Study Questions on a Nanobody Against a Bacterial Cell Division Protein

The target is a cell division protein from bacteria, and the sequence shown may be one domain of it. The binder is a nanobody, a single antibody domain that meets its target mainly through three loops, CDR1 to CDR3.

Target sequence: MARKNEYGDIKEAEKVNTVLSDTTSFNGIMKFKTSLKINGKFNGEIISEGFLIVGERATVKANIKADSVVIAGEVKGNVEARERLELLSTGKLYGNIKTKKLKMADGVIFEGKCEMIRPDMDKQVDRSGILSTSSNSIGVV

Starting nanobody sequence: DVQLVESGGGLVQPGGSLRLSCAASESSIKGYLMAWYRQGPGEQRELVAVITDGGYTLYADSVKGRFTISRDNAKNMVYLLMSNLRPEDTAVYYCNRDEYGPWGQGTQVTVSS

This is the structural model for those sequences.
Amino acid sequence: MARKNEYGDIKEAEKVNTVLSDTTSFNGIMKFKTSLKINGKFNGEIISEGFLIVGERATVKANIKADSVVIAGEVKGNVEARERLELLSTGKLYGNIKTKKLKMADGVIFEGKCEMIRPDMDKQVDRSGILSTSSNSIGVV
Amino acid sequence: DVQLVESGGGLVQPGGSLRLSCAASESSIKGYLMAWYRQGPGEQRELVAVITDGGYTLYADSVKGRFTISRDNAKNMVYLLMSNLRPEDTAVYYCNRDEYGPWGQGTQVTVSS
């Protein structure tokens, strides 16, 4: 349970691909709509409608919610990737997974439970505009 | 350890196209993040494009819409298709596994009239 104190600095990465360098250490809540690549240390929570890449050298201690997540580094926390989660050969995930699609490469370390989001809970395509297909998640310029 | 050899660079006029290749040996690239980087004269090396094993891509803003990264795991190859080249794209281009190993020789791209 998060304490509400000095952490009033919610950041949004709105328009550009953002890369947190391998020398960066961040503590807090990161909120973004497009894409984020983490190469450094992150502690807190990640909340997004977009695409997250956890680089090989990254250490993330966070609960993560995003549309798509790719893990090449270390994550300690639960991951909800609403559309897709990809764990690469160097990936380490200690926590639970919730996703529609899961891909694990050979060599992944995963310790936790996996819950697959049922397809029958998805919105159907219709002519009234209920279809919500976003094409601006990665690399919005 | 994986060995990476870049090729396909050259001299090209502004607006031209080039396709860079990265041939991997000694180890497979399957399952790893792969990326292209570049370093212009007097500049630091910068990330140009990333591709995941599943085919997701991320591009630097300066090249988005003009460059396309791709991979062929069966051939152990990574590619960078560069279109509408500009003088600012002049650099040595490097392929690497997410900055993991030693850098190769790179391949020179020069955009000049």

Residues are numbered sequentially along each chain. The site on the target combines strands and loops. Phe51, Ile53 and Val70 offer nonpolar surface, Arg84, Glu86 and Lys103 bring charge to the strands, and the loops add Asn17, Glu56, Arg57, Leu88, Ser89 and Thr90. Everything said here about binding, structures and outcomes alike, comes from computed predictions, not from measurements.

Each round below changes the running best, which at first is the starting design.

1. What does L33Y, an edit in CDR1, do to the starting design? It is expected to reduce affinity greatly, so Leu33 stays. In the starting design, the binder's Leu33 lies against the target's Ile53, Ala72 and Leu88, an entirely nonpolar group. The model cannot place the Tyr33 variant reliably, so its new contacts cannot be read. A likely reason for the loss is that tyrosine brings extra bulk and a polar hydroxyl to a spot where a mid-sized, nonpolar side chain already fits.

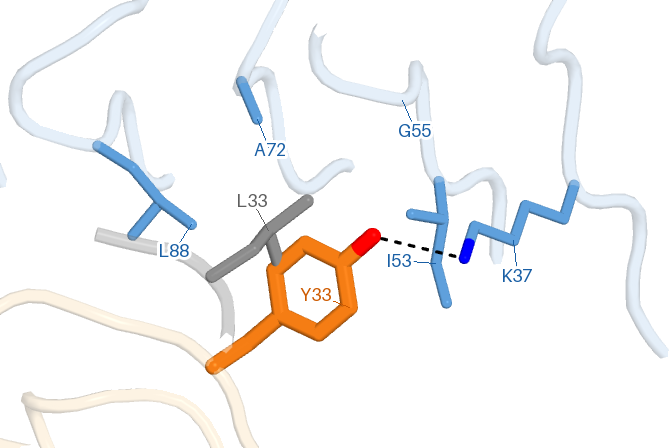
Close-up of L33Y, with the old side chain in gray, the new one in orange and the target's Lys37, Ile53, Gly55, Ala72 and Leu88 in blue. Each close-up shows one of several predicted models, with close polar atoms joined by dashes; a bond that most other predictions lack is treated as absent in the text.

2. What if G31S in CDR1 and Y56F in CDR2 are made together? The pair is expected to reduce affinity, and neither edit is kept. Before the change, the backbone of the binder's Gly31 hydrogen-bonds with the target's Ser89. Ser31 makes only slight contact with Leu88 and Ser89. At the other position, Tyr56 touches Phe51 and Arg84 and hydrogen-bonds to Arg84; Phe56 keeps both neighbors and adds Val70, but the hydrogen bond is gone. The binder's Leu58 also gains contact with Ser35. Lost hydrogen bonding may well outweigh the added nonpolar contact, though the round cannot say which edit does the harm.

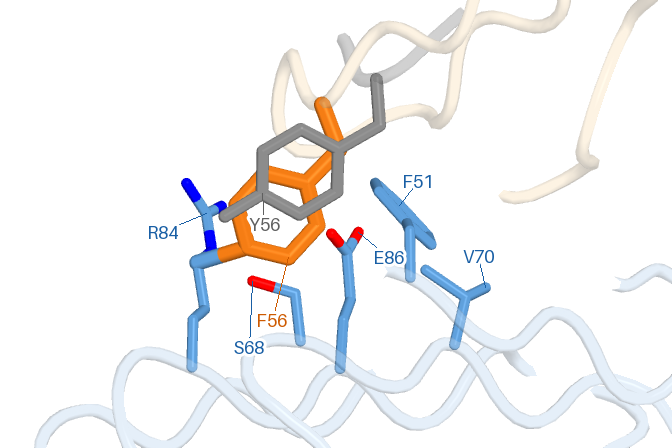
Close-up of Y56F, showing the target's Phe51, Ser68, Val70, Arg84 and Glu86.

3. How does the running best, still the starting design, respond to R97Y in CDR3? Affinity is expected to fall steeply, and Arg97 remains. The binder's Arg97 forms a salt bridge with the target's Glu56. No dependable placement emerges for the Tyr97 variant, so what replaces that contact is unknown. Tyrosine is uncharged, which suggests that losing the positive partner for Glu56 is a large part of the cost.

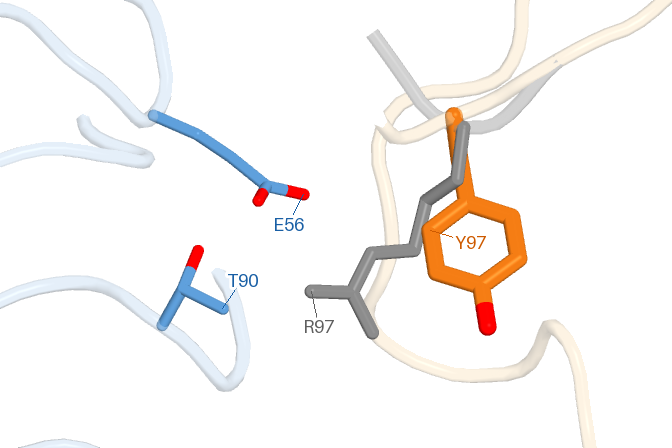
Close-up of R97Y, with the variant laid onto the earlier design's pose beside the target's Glu56 and Thr90.

4. What follows from Y59A, which cuts a large CDR2 side chain down to a methyl group? Affinity is expected to stay about the same, and the edit is not carried forward. The one listed contact of Tyr59 is a hydrogen bond from its backbone to the target's Asn17, and Ala59 makes the same bond. Since the aromatic ring has no listed contact to lose, the flat result makes sense: here the backbone appears to do the work.

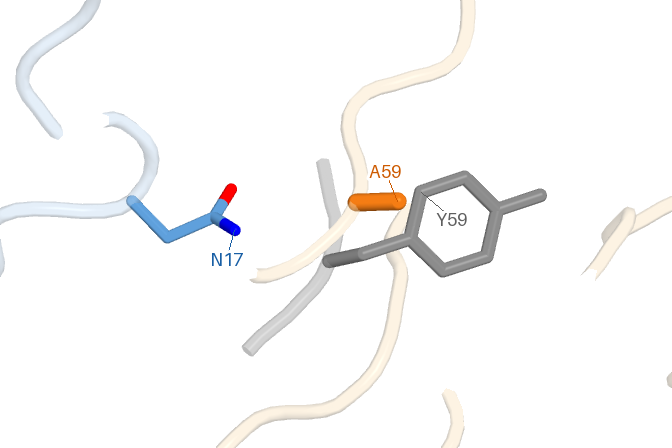
Close-up of Y59A, showing the target's Asn17.

5. And Y32S, back in CDR1? This edit is expected to reduce affinity, so the running best keeps Tyr32. That tyrosine rests against Ser89 and Thr90 in a loop of the target. With Ser32 the predicted complex is too uncertain to interpret. Serine is far smaller and has no aromatic ring, so it probably cannot cover the same surface.

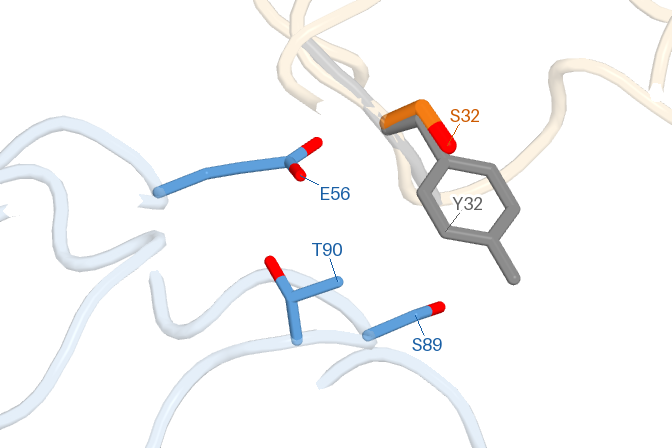
Close-up of Y32S, with the variant laid onto the earlier design's pose beside the target's Glu56, Ser89 and Thr90.

6. Position 56 in CDR2 faces an arginine on the target; what does Y56D do there? Affinity is expected to drop sharply, and Tyr56 is retained. The tyrosine touches Phe51 and Arg84 and hydrogen-bonds to Arg84. An aspartate might look like a natural partner for Arg84, yet the model finds no pose it can stand behind. A plausible reading is that a short, charged side chain is a poor match for Phe51, and that a possible attraction to Arg84 does not make up for it.

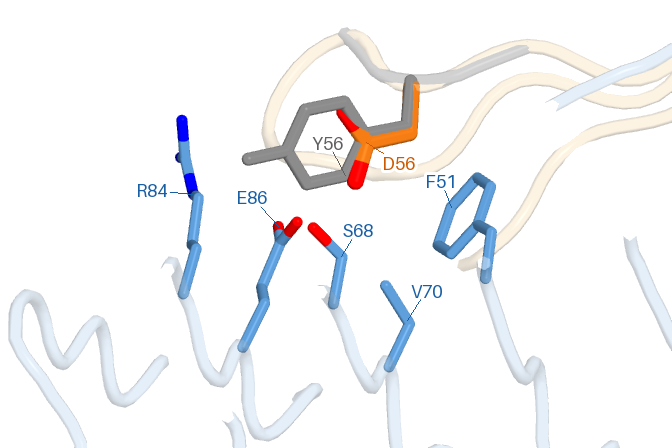
Close-up of Y56D, with the variant laid onto the earlier design's pose beside the target's Phe51, Ser68, Val70, Arg84 and Glu86.

7. The binder's Asp53, in CDR2, sits near a target residue of the same charge; does D53S help or hurt? It is expected to reduce affinity by a wide margin, and Asp53 stays. The aspartate is close to Glu86, which should repel it, but it also forms a salt bridge with Lys103. Ser53 carries no charge, so it would ease the first interaction and give up the second. The variant's pose is unreliable, but the result suggests that the attraction to Lys103 matters more than the repulsion.

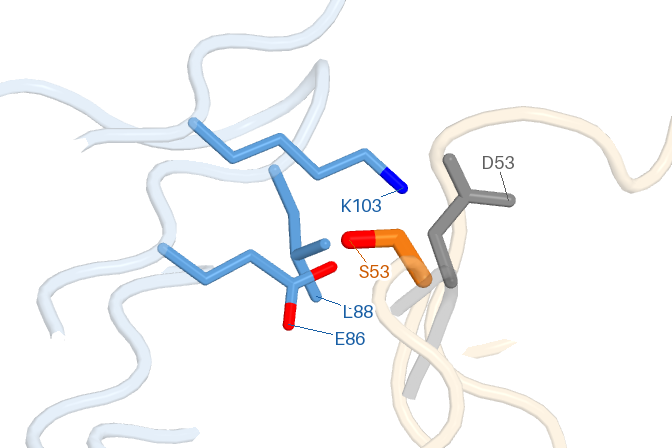
Close-up of D53S, with the variant laid onto the earlier design's pose beside the target's Glu86, Leu88 and Lys103.

8. Is a positive charge at position 97 enough, whichever residue carries it? R97K puts this to the test, and it is expected to reduce affinity, though less severely than R97Y. Arg97 is kept. Its salt bridge with the target's Glu56 could in principle be made by lysine too, but the Lys97 complex is not predicted with confidence. Keeping the charge may soften the loss; why lysine still falls short of arginine, the contacts do not show.

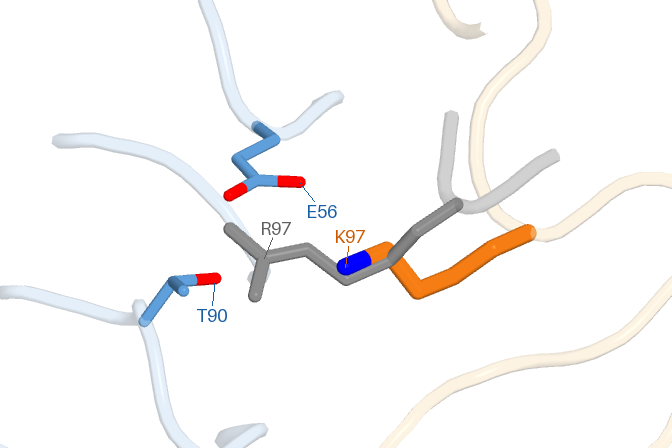
Close-up of R97K, showing the target's Glu56 and Thr90.

9. What does Y100T, near the end of CDR3, do? It is expected to enhance affinity, and Thr100 becomes part of the running best. The binder's Tyr100 only grazes the target's Glu56, whereas Thr100 settles against both Glu56 and Arg57. One reading is that a small side chain with a hydroxyl fits more closely beside these two charged residues than a large aromatic ring does.

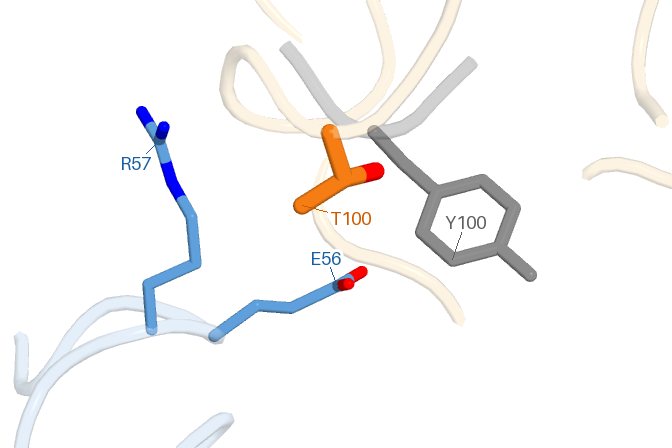
Close-up of Y100T, showing the target's Glu56 and Arg57.

10. With Thr100 in place, what does Y56M do in CDR2? Affinity is again expected to improve, and Met56 is carried forward. In the running best as now modelled, Tyr56 touches only Arg84. Met56 reaches Phe51, Ser68 and Arg84. Elsewhere, the binder's Leu33 now contacts Ile53 and its Asp53 pairs with Lys103, contacts not listed in the model just before. Methionine is flexible and largely nonpolar, which probably lets it follow the surface around Phe51.

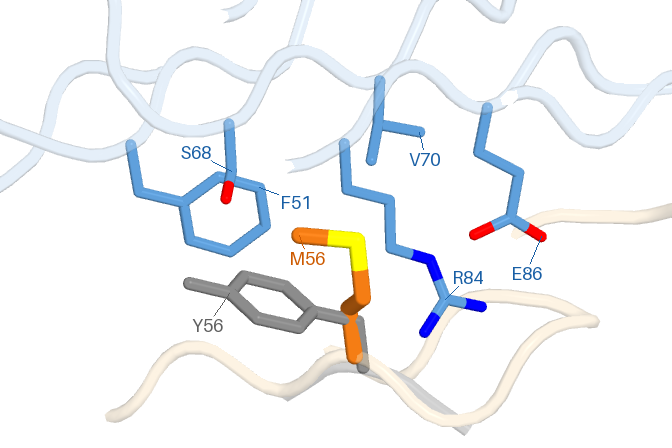
Close-up of Y56M, showing the target's Phe51, Ser68, Val70, Arg84 and Glu86.

11. What happens when a charged CDR3 residue turns nonpolar, as in E99L? A large loss of affinity is expected, and Glu99 stays. This glutamate lies against the target's Arg57 and forms a salt bridge with it. Leucine is similar in size but has no charge to offer Arg57, the likeliest reason for the drop. The model does not settle on a credible pose for Leu99.

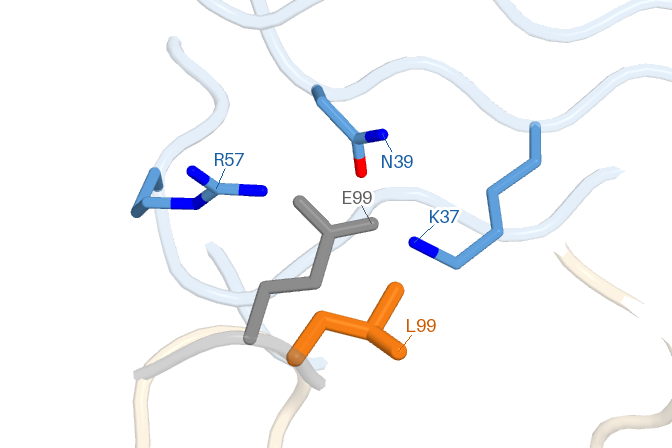
Close-up of E99L, with the variant laid onto the earlier design's pose beside the target's Lys37, Asn39 and Arg57.

12. If Asp53 sits close to the target's Glu86, might the opposite charge do better, as in D53R? The edit is expected to reduce affinity greatly, and Asp53 is kept once more. In the running best, its backbone hydrogen-bonds to Glu86 while its side chain forms a salt bridge with Lys103. Arginine could attract Glu86 but would repel Lys103. The Arg53 pose is not trustworthy, yet this loss and that of D53S both fit the idea that Lys103 needs a negative partner.

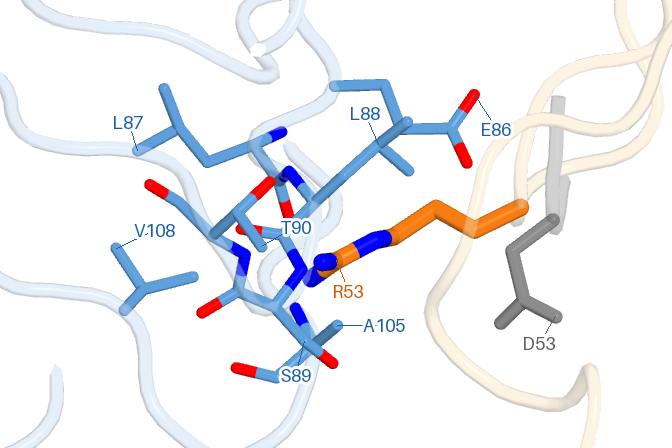
Close-up of D53R, with the variant laid onto the earlier design's pose beside the target's Glu86, Leu87, Leu88, Ser89, Thr90, Ala105 and Val108.

13. What do T57V + L58F, two neighboring edits in CDR2, do together? They are expected to enhance affinity, and both join the running best. Residue 57 makes only faint contact with the target's Phe51, before and after. Residue 58 changes more: Leu58 touches Ser35, Phe51 and Ile53, while Phe58 gives up Phe51 but meets Asn17, Val19, Ser35, Leu36, Lys37 and Ile53. The binder's Asp61 also gains contact with Asn17. The broader reach of a larger aromatic side chain may contribute, but this round does not separate the two edits.

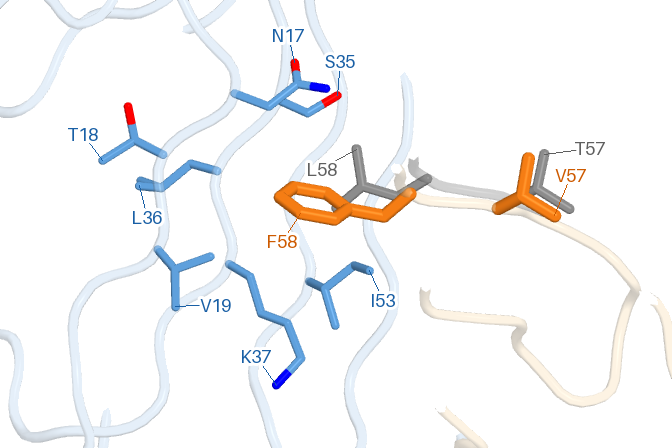
Close-up of T57V + L58F, showing the target's Asn17, Thr18, Val19, Ser35, Leu36, Lys37 and Ile53.

14. Can removing a single methyl group matter, as T52S does in CDR2? It is expected to enhance affinity, and Ser52 is carried forward. Yet the listed contacts are identical: both Thr52 and Ser52 touch the target's Val70 and hydrogen-bond to Glu86. Serine keeps the hydroxyl and is slightly smaller, but the contacts do not explain the gain.

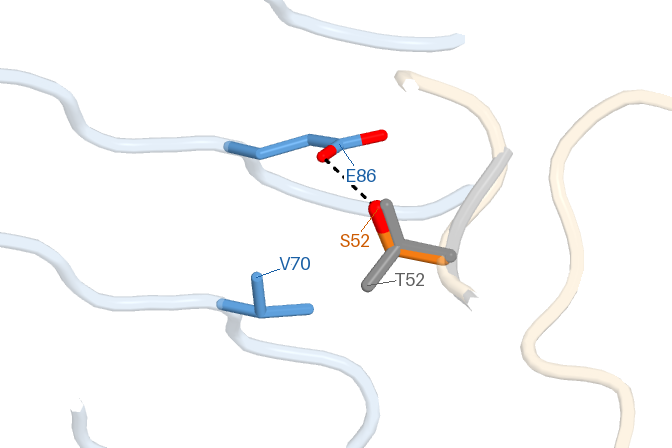
Close-up of T52S, showing the target's Val70 and Glu86.

15. What if position 58 goes back to leucine, F58L, while Val57 stays? Affinity is expected to be about the same, and the running best keeps Phe58. Leu58 still touches Asn17, Ser35 and Ile53 but loses Val19, Leu36 and Lys37. Those extra contacts therefore seem to add little in this setting. That casts doubt on Phe58 as the main source of the gain made alongside T57V, although the contacts of Val57 offer no clear explanation either.

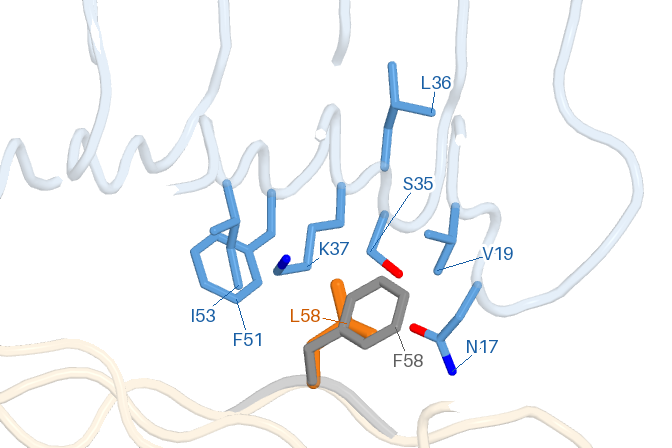
Close-up of F58L, showing the target's Asn17, Val19, Ser35, Leu36, Lys37, Phe51 and Ile53.

The best design overall is the running best after T52S. It carries T52S, Y56M, T57V, L58F and Y100T, and its affinity is predicted to be far better than that of the starting design.

Final nanobody sequence: DVQLVESGGGLVQPGGSLRLSCAASESSIKGYLMAWYRQGPGEQRELVAVISDGGMVFYADSVKGRFTISRDNAKNMVYLLMSNLRPEDTAVYYCNRDETGPWGQGTQVTVSS

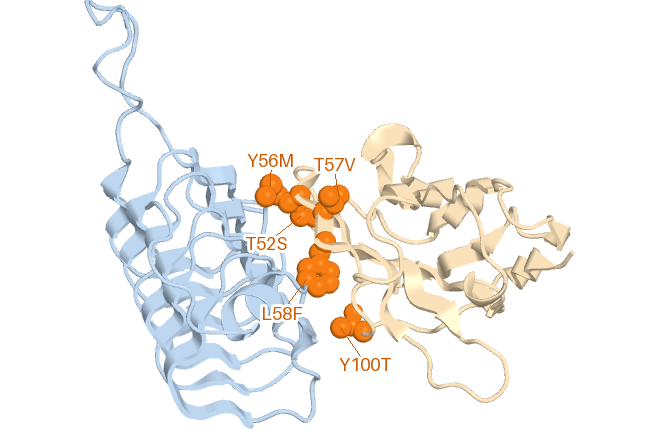
The whole final complex, with the target in pale blue, the binder in pale orange and the side chains that differ from the start as orange spheres.

What does this target want from a binder? The predictions favor charges matched one by one. Position 53 should be negative to pair with the target's Lys103, since neither a neutral nor a positive residue holds up there. Position 99 should be negative for Arg57, and position 97 should be arginine for Glu56, with lysine a weaker substitute. Asp98 pairs with Lys37 in the final model, but no round tests it.

Between these charges, the predictions favor close nonpolar contact. Leucine suits position 33, beside Ile53, Ala72 and Leu88, and tyrosine there is best avoided. At position 56, methionine is favored near Phe51 and Arg84, and aspartate is to be avoided. Position 58 accepts leucine or phenylalanine about equally. Tyrosine at position 32 is worth keeping for Ser89 and Thr90.

Small residues have their place too. Threonine at position 100 is favored over tyrosine beside Glu56 and Arg57, and serine at position 52 over threonine, for reasons that remain unclear. Gly31 is probably best left alone, though its only test came with a second edit. At position 59 the backbone bond to Asn17 is what appears to count, which leaves the side chain open to change.